Biochemist: The target is an HTH marR-type domain-containing protein from Actinomycetes: MCQGGAVSDDDLPFLLLAAGNAVVESVQSAMQAHGFEDIRPAHGFAFVRISGPGCTLVDLAEHMGMTKQSTSTLVAELERKGYVARSPHPLDGRAFLIQLTERGVAATVAATEATSGVVRRWRRELGAGHVEALTADLRVIAREGRVRPTW

The starting nanobody, numbered sequentially along its chain, is: EVQLQASGGGFVQPGGSLRLSCAASGATFSNSLMGWFRQAPGKEREFVSAIDGDDSDTHYYADSVKGRFTISRDNSKNTVYLQMNSLRAEDTATYYCAWLELGRYGGGKVYWGQGTQVTVSS

Co-folded model of the target and the binder:
């Protein structure tokens, strides 16, 4: 019997996707428990850039690796759901400053805790040193890609 | 590891005031939010107030506390304060300070203090 069906290095791209899906499911479950039912991974990634003093649409589009049009659609969704607000930019009258609302701050805290919980589980299962090495390796290979709001 | 020490809780009558303090120690660097959450018995932890770690002009308040609570920061002491005025029975809770540190890819960490009890009772 040949060793057909064994996991190989060529499975790695699909294992990364499977691991990503597992993270999404875990975080969404935790967020739903806290009343944030409509949060998707792209929203969490956006909140990172918006947090603090806020940002413009151009800043957010660059962070997300998305077109300005797609980013505008995302921001409109977040605004409708009450997570962000827009105001006229104090230094550029043609731009809006995008900032988190109080609900956006609460959602960001909850999402951060949920994500940390996933990593704590990985540290128990794999060991902290392996998680640190994995993080370092992923930073190298993910440098050419970005989290995309397709999910 | 970053540690947060919250203090200033106590018993007050309705209409009274308290000032909470949260001192941070350890290495905490970044554009982050610092703030306060509270949890009453049998309820979920809820947001109270937050202030930007680098820009004291950026702050947030829950609707339930707006106009009564004021958040501020003393960067030289790495300390956040919550001045609570016109306290009501529904403000009774354990108050937790929090330090939200965000990473580049959406990860990060929330550091929590042990909490300080605020009891408003007539």
């Amino acid at each position: 019997m040949c060793q057909g069906g064994a996991v190989s290095d060529d499975d790695l791209p699909f294992l990364l996707l499977a691991a990503g899906n597992a993270v999404v499911e875990s975080v969404q479950s935790a967020m739903q428990a806290h009343g944030f039912e409509d949060i998707r991974p792209a929203h969490g990634f956006a909140f990172v850039r918006i947090s603090g003093p806020g940002c413009t649409l151009v800043d957010l589009a660059e962070h997300m690796g998305m077109t300005k049009q797609s980013t505008s659609t995302l921001v409109a969704e977040l605004e409708r759901k009450g997570y962000v607000a827009r105001s006229p930019h104090p230094l550029d009258g043609r731009a809006f400053l995008i900032q988190l609302t109080e609900r956006g701050v609460a959602a960001t805290v909850a999402a951060t805790e949920a994500t940390s919980g996933v990593v704590r589980r990985w540290r128990r299962e794999l060991g902290a040193g392996h998680v640190e090495a994995l993080t370092a390796d992923l930073r190298v290979i993910a440098r050419e890609g970005r989290v995309r709001p397709t999910w | 590891e970053v540690q947060l020490q919250a203090s200033g809780g106590g018993f007050v009558q309705p209409g009274g005031s308290l000032r909470l303090s949260c001192a941070a120690s350890g290495a905490t660097f970044s554009n982050s939010l610092m703030g306060w959450f509270r949890q009453a018995p049998g309820k979920e932890r809820e947001f109270v107030s937050a202030i930007d770690g680098d820009d004291s002009d950026t702050h947030y308040y829950a609707d339930s506390v707006k106009g009564r609570f004021t958040i501020s920061r003393d960067n030289s002491k790495n300390t956040v304060y919550l001045q609570m005025n016109s306290l009501r029975a529904e403000d009774t809770a354990t108050y937790y300070c929090a330090w939200l540190e965000l990473g580049r890819y959406g990860g990060g960490k929330v550091y929590w203090g042990q909490g300080t009890q605020v009891t408003v009772s007539s």

Structural biologist: All the structures and binding outcomes we discuss are computed predictions, and none comes from an assay.

Biochemist: What happens with L102D, Y105F and G106K together in the binder's CDR3?

Structural biologist: Predicted affinity is much lower. Binder Leu102 originally rests against target Thr108, while Tyr105 and Gly106 graze target Phe45. The mutant has no reliable binding pose. Two new charges may suit this largely nonpolar patch poorly, but the three effects can't be separated.

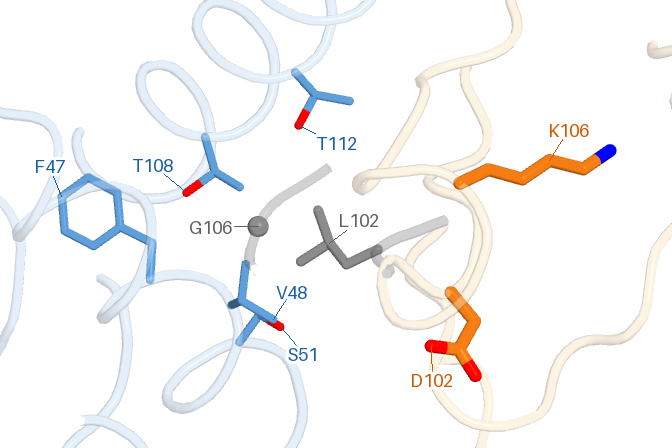
L102D and G106K are overlaid on the starting pose near target Val48, Ser51 and Thr108, with old side chains gray, new ones orange and target residues blue. In every panel, a dashed line is a polar contact in that particular model; a bond that most other predictions lack is treated as absent in the text.

Biochemist: And L33Y, in CDR1?

Structural biologist: It lowers predicted affinity. Binder Leu33 sits against Val105 on a target helix. Tyrosine instead reaches target Ser51 and hydrogen-bonds to the Gly52 backbone. A smaller aliphatic side chain may simply fit better beside that valine.

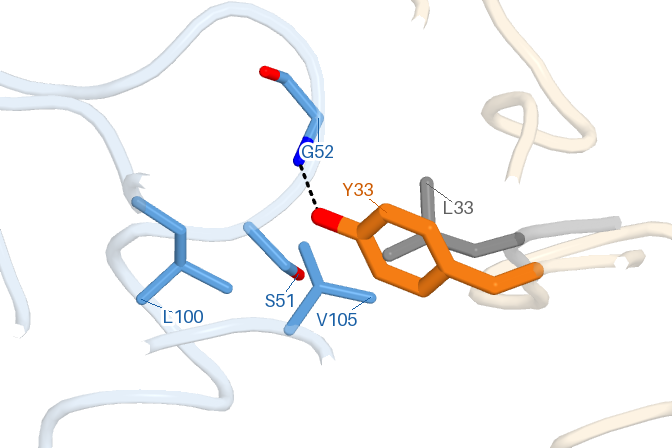
L33Y is shown with target Ser51, Gly52, Leu100 and Val105.

Biochemist: Suppose L33Y comes with T58D and Y105E?

Structural biologist: Then predicted affinity is far lower. In the parent sequence, CDR2's Thr58 lightly touches target Gly52, Pro53 and Gln99, and Tyr105 brushes target Phe45. This mutant can't be placed confidently, so I can only suspect that the carboxylates lose water without finding charged partners.

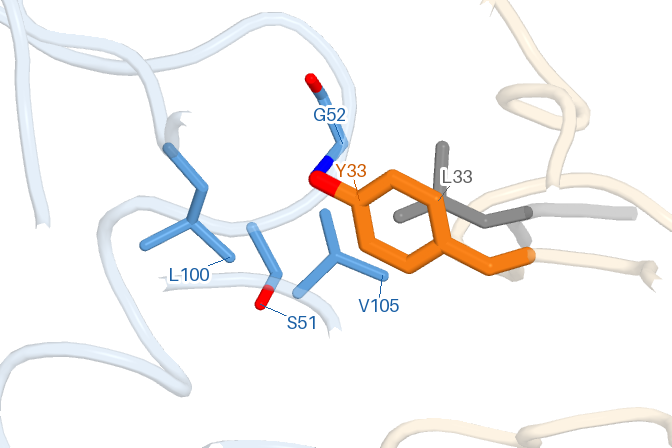
L33Y from this triple mutant appears near target Ser51, Gly52 and Val105.

Biochemist: What does L100K do in CDR3?

Structural biologist: Predicted affinity is higher, and this becomes the parent sequence. Binder Leu100 lies against target Thr108 and Thr112. Lysine keeps both, adds Val109 and hydrogen-bonds to Thr112. Its hydrocarbon stem and polar tip seem suited to threonines, which offer both methyl and hydroxyl groups. Elsewhere, binder Tyr105 settles against target Phe45 and Gly145, while Leu33 loosens from target Val105.

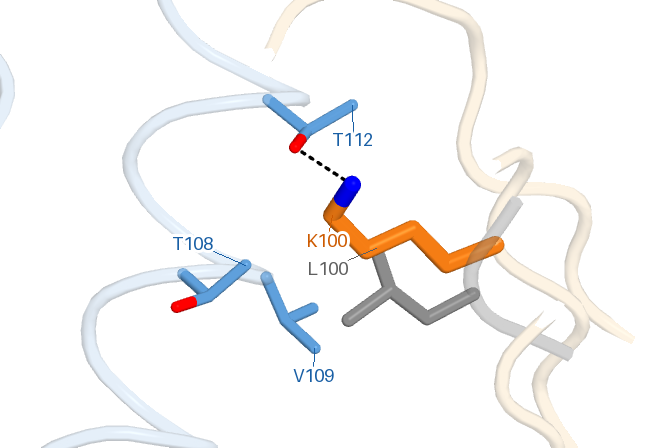
L100K is shown beside target Thr108, Val109 and Thr112.

Biochemist: How about V110W, further along CDR3?

Structural biologist: That gives a much lower predicted affinity. Binder Val110 nestles among target Val109, Thr112 and Glu113. No dependable pose emerges with tryptophan, whose indole is probably too bulky for this spot on the helix.

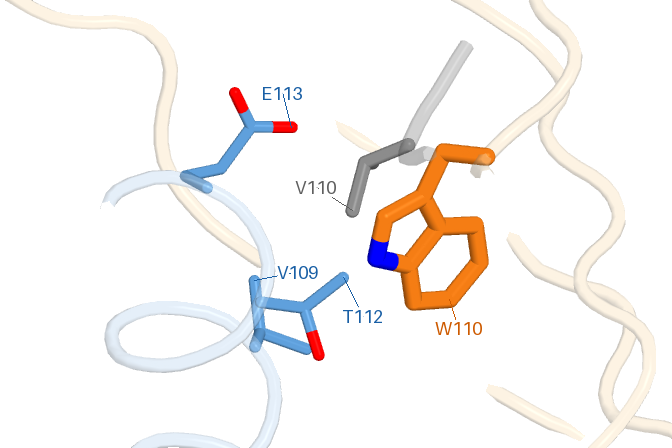
V110W is drawn with target Val109, Thr112 and Glu113.

Biochemist: What about T58D with G107E?

Structural biologist: Predicted affinity falls sharply. Binder Thr58 now leans on target Gly52, and Gly107 skims target Thr112 and Thr115. The mutant's placement is uncertain. Added negative charge or reduced CDR3 flexibility could be responsible.

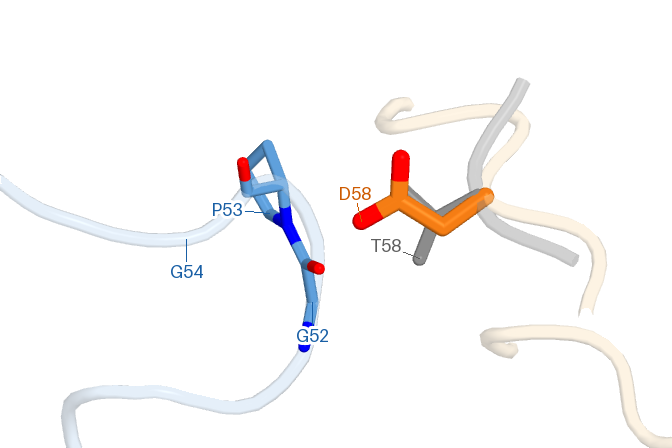
T58D is overlaid on the parent's pose near target Gly52, Pro53 and Gly54.

Biochemist: And D52M alone, in CDR2?

Structural biologist: Predicted affinity is lower. Both aspartate and methionine touch the target's Gly52, so the local contact doesn't explain it. Further away, binder Ala62 loses a backbone hydrogen bond to target Glu102, and binder Arg104 loses its packing and hydrogen bond with target Glu144. Perhaps the longer side chain shifts the whole nanobody.

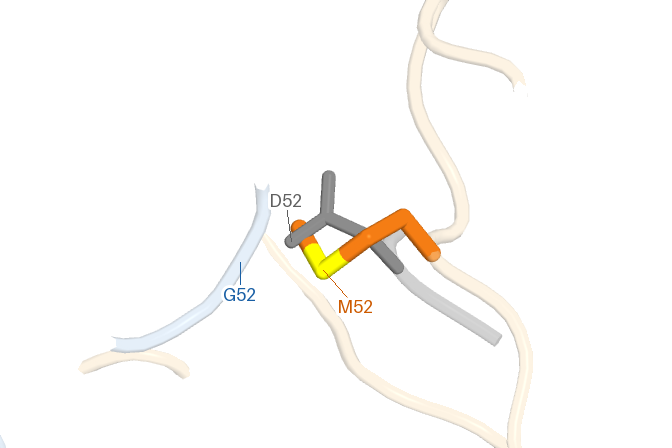
D52M is shown next to target Gly52.

Biochemist: How does the mutant with L33W and G103A fare?

Structural biologist: Its predicted affinity is far lower. Binder Leu33 and Gly103 make only glancing contact with target Val105 and Val48, respectively, and the mutant has no convincing pose. The result fits the idea that aromatic rings suit position 33 poorly, though alanine could also disturb CDR3.

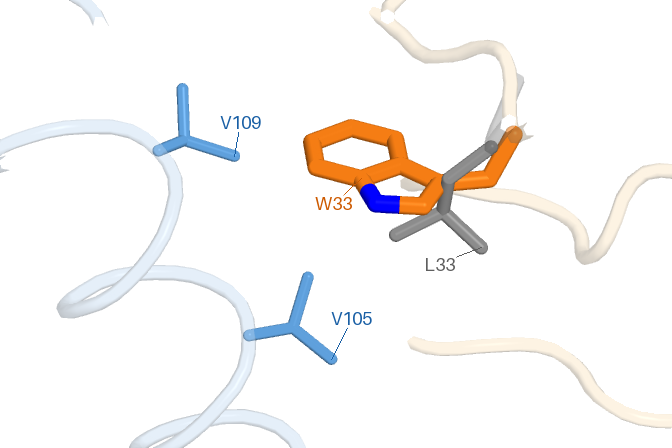
L33W appears with target Val105 and Val109.

Biochemist: What comes of pairing L102F with V110L?

Structural biologist: A higher predicted affinity, so both join Lys100 in the parent sequence. Binder Leu102 only brushes target Ser51 at this stage, whereas phenylalanine lies against Val48, Ser51 and Thr108, spanning two target helices. Leu110 keeps valine's contacts with target Val109, Thr112 and Glu113. The ring's wider coverage is a plausible cause, but neither mutation appears alone.

Binder Leu33 also regains target Val105, and Tyr105 hydrogen-bonds to the target's Arg143 backbone. In the framework, Tyr60 gains packing against target Glu102, although Tyr60, Ala62 and Asp63 each lose a hydrogen bond.

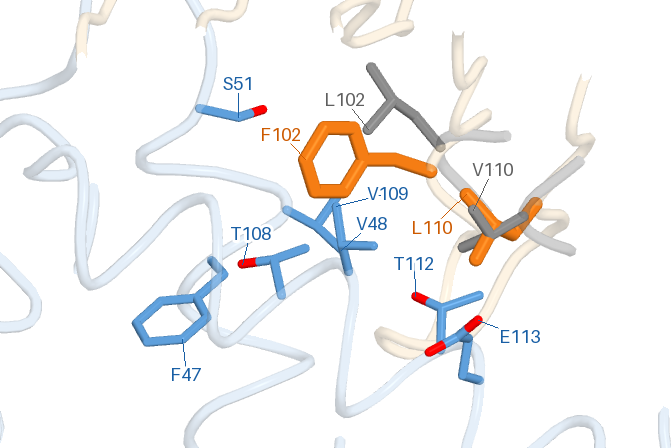
L102F and V110L are shown with target Val48, Ser51, Thr108, Val109, Thr112 and Glu113.

Biochemist: What if two CDR2 aspartates become amides, with D52N and D55N?

Structural biologist: Predicted affinity is much lower. Binder position 52 trades packing against target Gly52 for a hydrogen bond to its backbone, and position 55 loses a faint contact with target Pro53. Binder Asp63 recovers its backbone hydrogen bond, but Phe47, Thr58 and Tyr60 come away from target Ala106, Gly52 and Glu102, respectively. That lost packing may outweigh the new bonds.

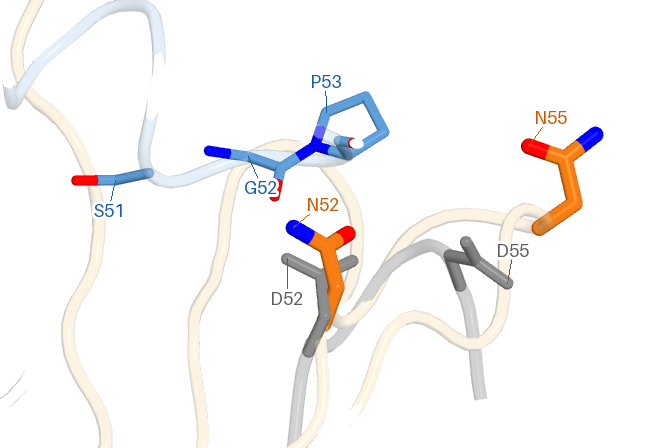
D52N and D55N are drawn near target Ser51, Gly52 and Pro53.

Biochemist: And K100L, E101Q and R104D in CDR3?

Structural biologist: Together they lower predicted affinity. Back as leucine, binder position 100 touches target Thr112 but gives up the hydrogen bond and the Thr108 contact. Position 101 has no stable partner either way. Binder Arg104 grazes target Phe45, Val48, Arg143 and Glu144, whereas Asp104 forms a salt bridge with target Arg139. Binder Asp63 regains its hydrogen bond, while Leu33, Phe47 and Asp52 each lose packing. Given the earlier L100K result, removing lysine probably contributes.

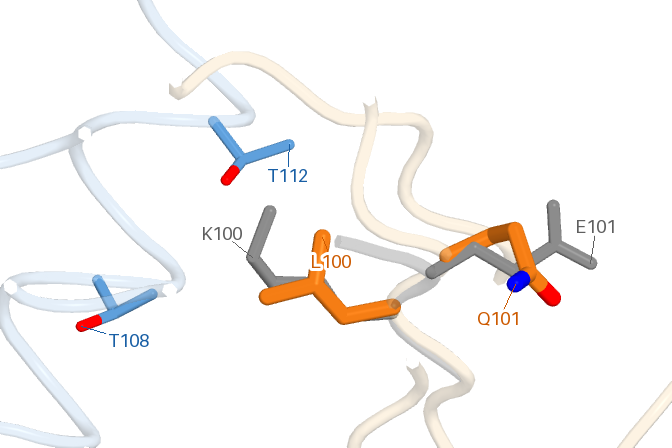
K100L and E101Q are shown with target Thr108 and Thr112.

Biochemist: What is the result of L33I with R104G?

Structural biologist: Predicted affinity drops a long way. The parent's Leu33 meets target Val105, and its Arg104 lies near the target loop bearing Arg143 and Glu144. Without a trustworthy mutant pose the cause is unclear, though glycine removes a long cationic side chain and may loosen CDR3.

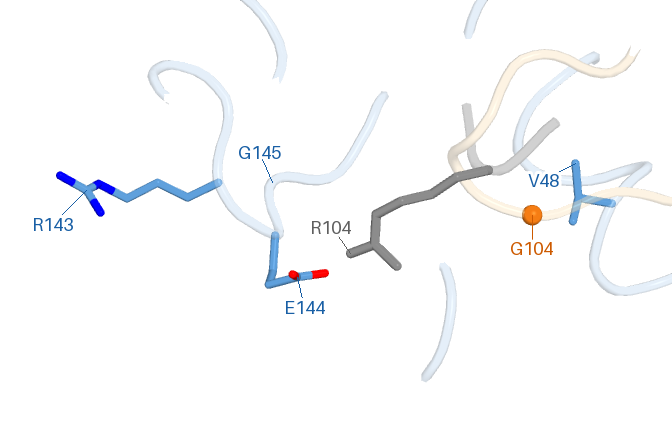
R104G is overlaid on the parent's pose near target Val48, Arg143, Glu144 and Gly145.

Biochemist: How about G103E, G106D and L110G?

Structural biologist: Here predicted affinity is far lower. Both binder glycines sit close to target Val48, with Gly106 also near target Gly44 and Phe45, and Leu110 covers the target helix around Val109. No clear pose is predicted. I infer that the mutations push charges toward a nonpolar patch while removing useful packing.

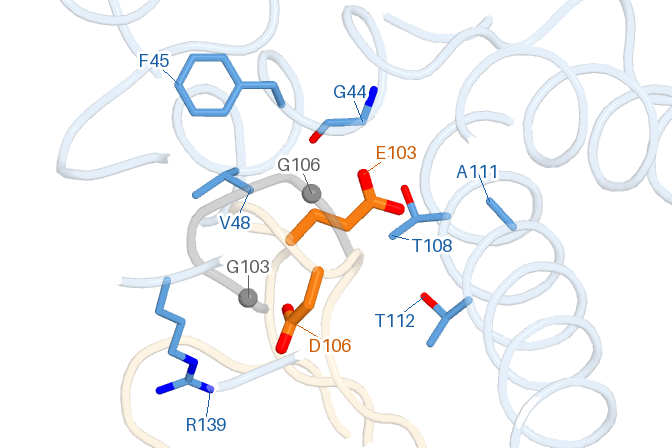
G103E and G106D are overlaid on the parent's pose near target Gly44, Phe45, Val48 and Thr112.

Biochemist: And G108T with L110M?

Structural biologist: Much lower predicted affinity again. Binder Gly108 just reaches target Thr112, which Leu110 contacts along with target Val109 and Glu113. The mutant finds no secure placement. Threonine may strain a turn that needs glycine, or methionine may fit less snugly than leucine.

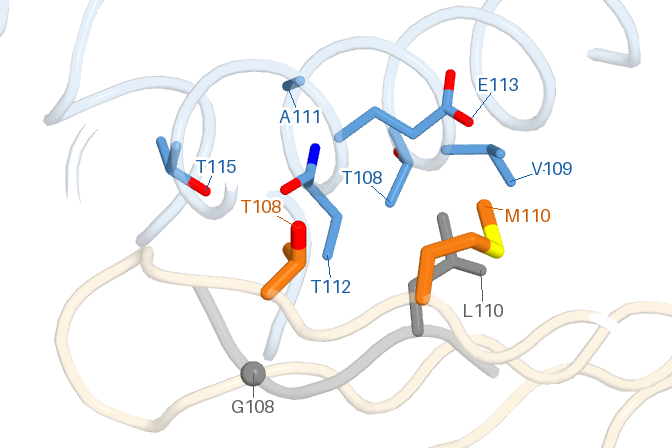
G108T and L110M are overlaid on the parent's pose beside target Val109, Thr112 and Glu113.

Biochemist: What do L33I, D52N and S56P do together?

Structural biologist: Predicted affinity is higher, and all three are kept. Binder Ile33 preserves leucine's contact with target Val105. Asn52 hydrogen-bonds to the target's Ser51 backbone in place of aspartate's packing against Gly52; an amide can donate to a carbonyl, which a carboxylate cannot. Position 56 has no lasting target contact before or after, though proline might stiffen CDR2. Binder Phe102 adds target Phe47, and Arg104 bonds to the target's Gly145 backbone, while Thr58 leaves target Gly52.

L33I and D52N each appear earlier in mutants with much lower predicted affinity. That casts suspicion on their partners there, R104G and D55N, without showing which mutation helps here.

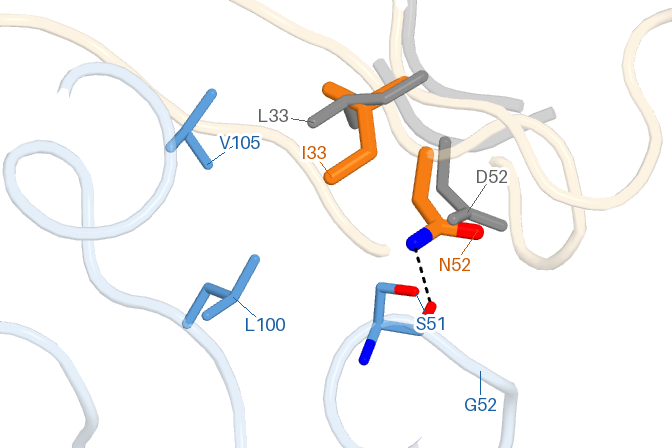
L33I and D52N are shown with target Ser51, Gly52, Leu100 and Val105.

Biochemist: Which design is best overall?

Structural biologist: The one carrying L33I, D52N, S56P, L100K, L102F and V110L. Its interface is confidently modelled, and its predicted affinity is far higher than the starting nanobody's. Its sequence is: EVQLQASGGGFVQPGGSLRLSCAASGATFSNSIMGWFRQAPGKEREFVSAINGDDPDTHYYADSVKGRFTISRDNSKNTVYLQMNSLRAEDTATYYCAWKEFGRYGGGKLYWGQGTQVTVSS

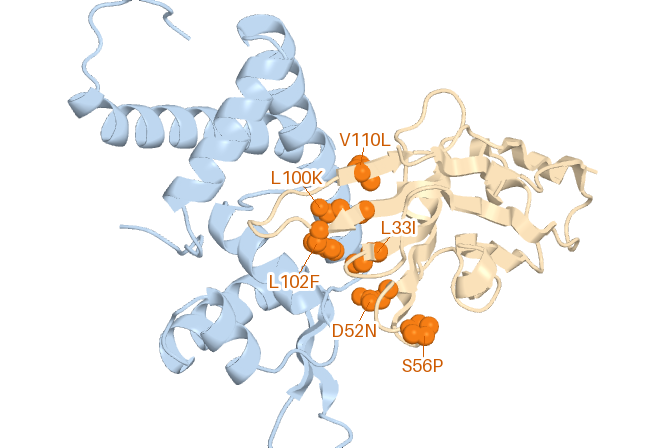
The whole final complex shows the target in pale blue and the binder in pale orange, with side chains that differ from the start as orange spheres.

Biochemist: So what does this target want from a binder?

Structural biologist: The predictions favor mostly nonpolar cover along the target helix from Glu102 to Glu113. The binder supplies it through framework aromatics Phe37, Phe47, Tyr60 and Trp112, plus branched aliphatic residues at 33 and 110. Polar contacts supplement it: binder Lys100 hydrogen-bonds to target Thr112, and Arg45 pairs with target Glu113.

The favored design also has an aromatic ring at binder position 102 reaching target Phe47, Val48 and Ser51, and a hydrogen-bond donor at 52. Its Arg104 and Tyr105 hold the target loop from Arg143 to Val147, including a salt bridge from Arg104 to target Glu144.

On the binder, the predictions disfavor large aromatics at 33 and 110 and methionine at 52. They also argue against new acidic residues at this interface and against replacing CDR3's glycines, though that evidence comes only from combined mutations.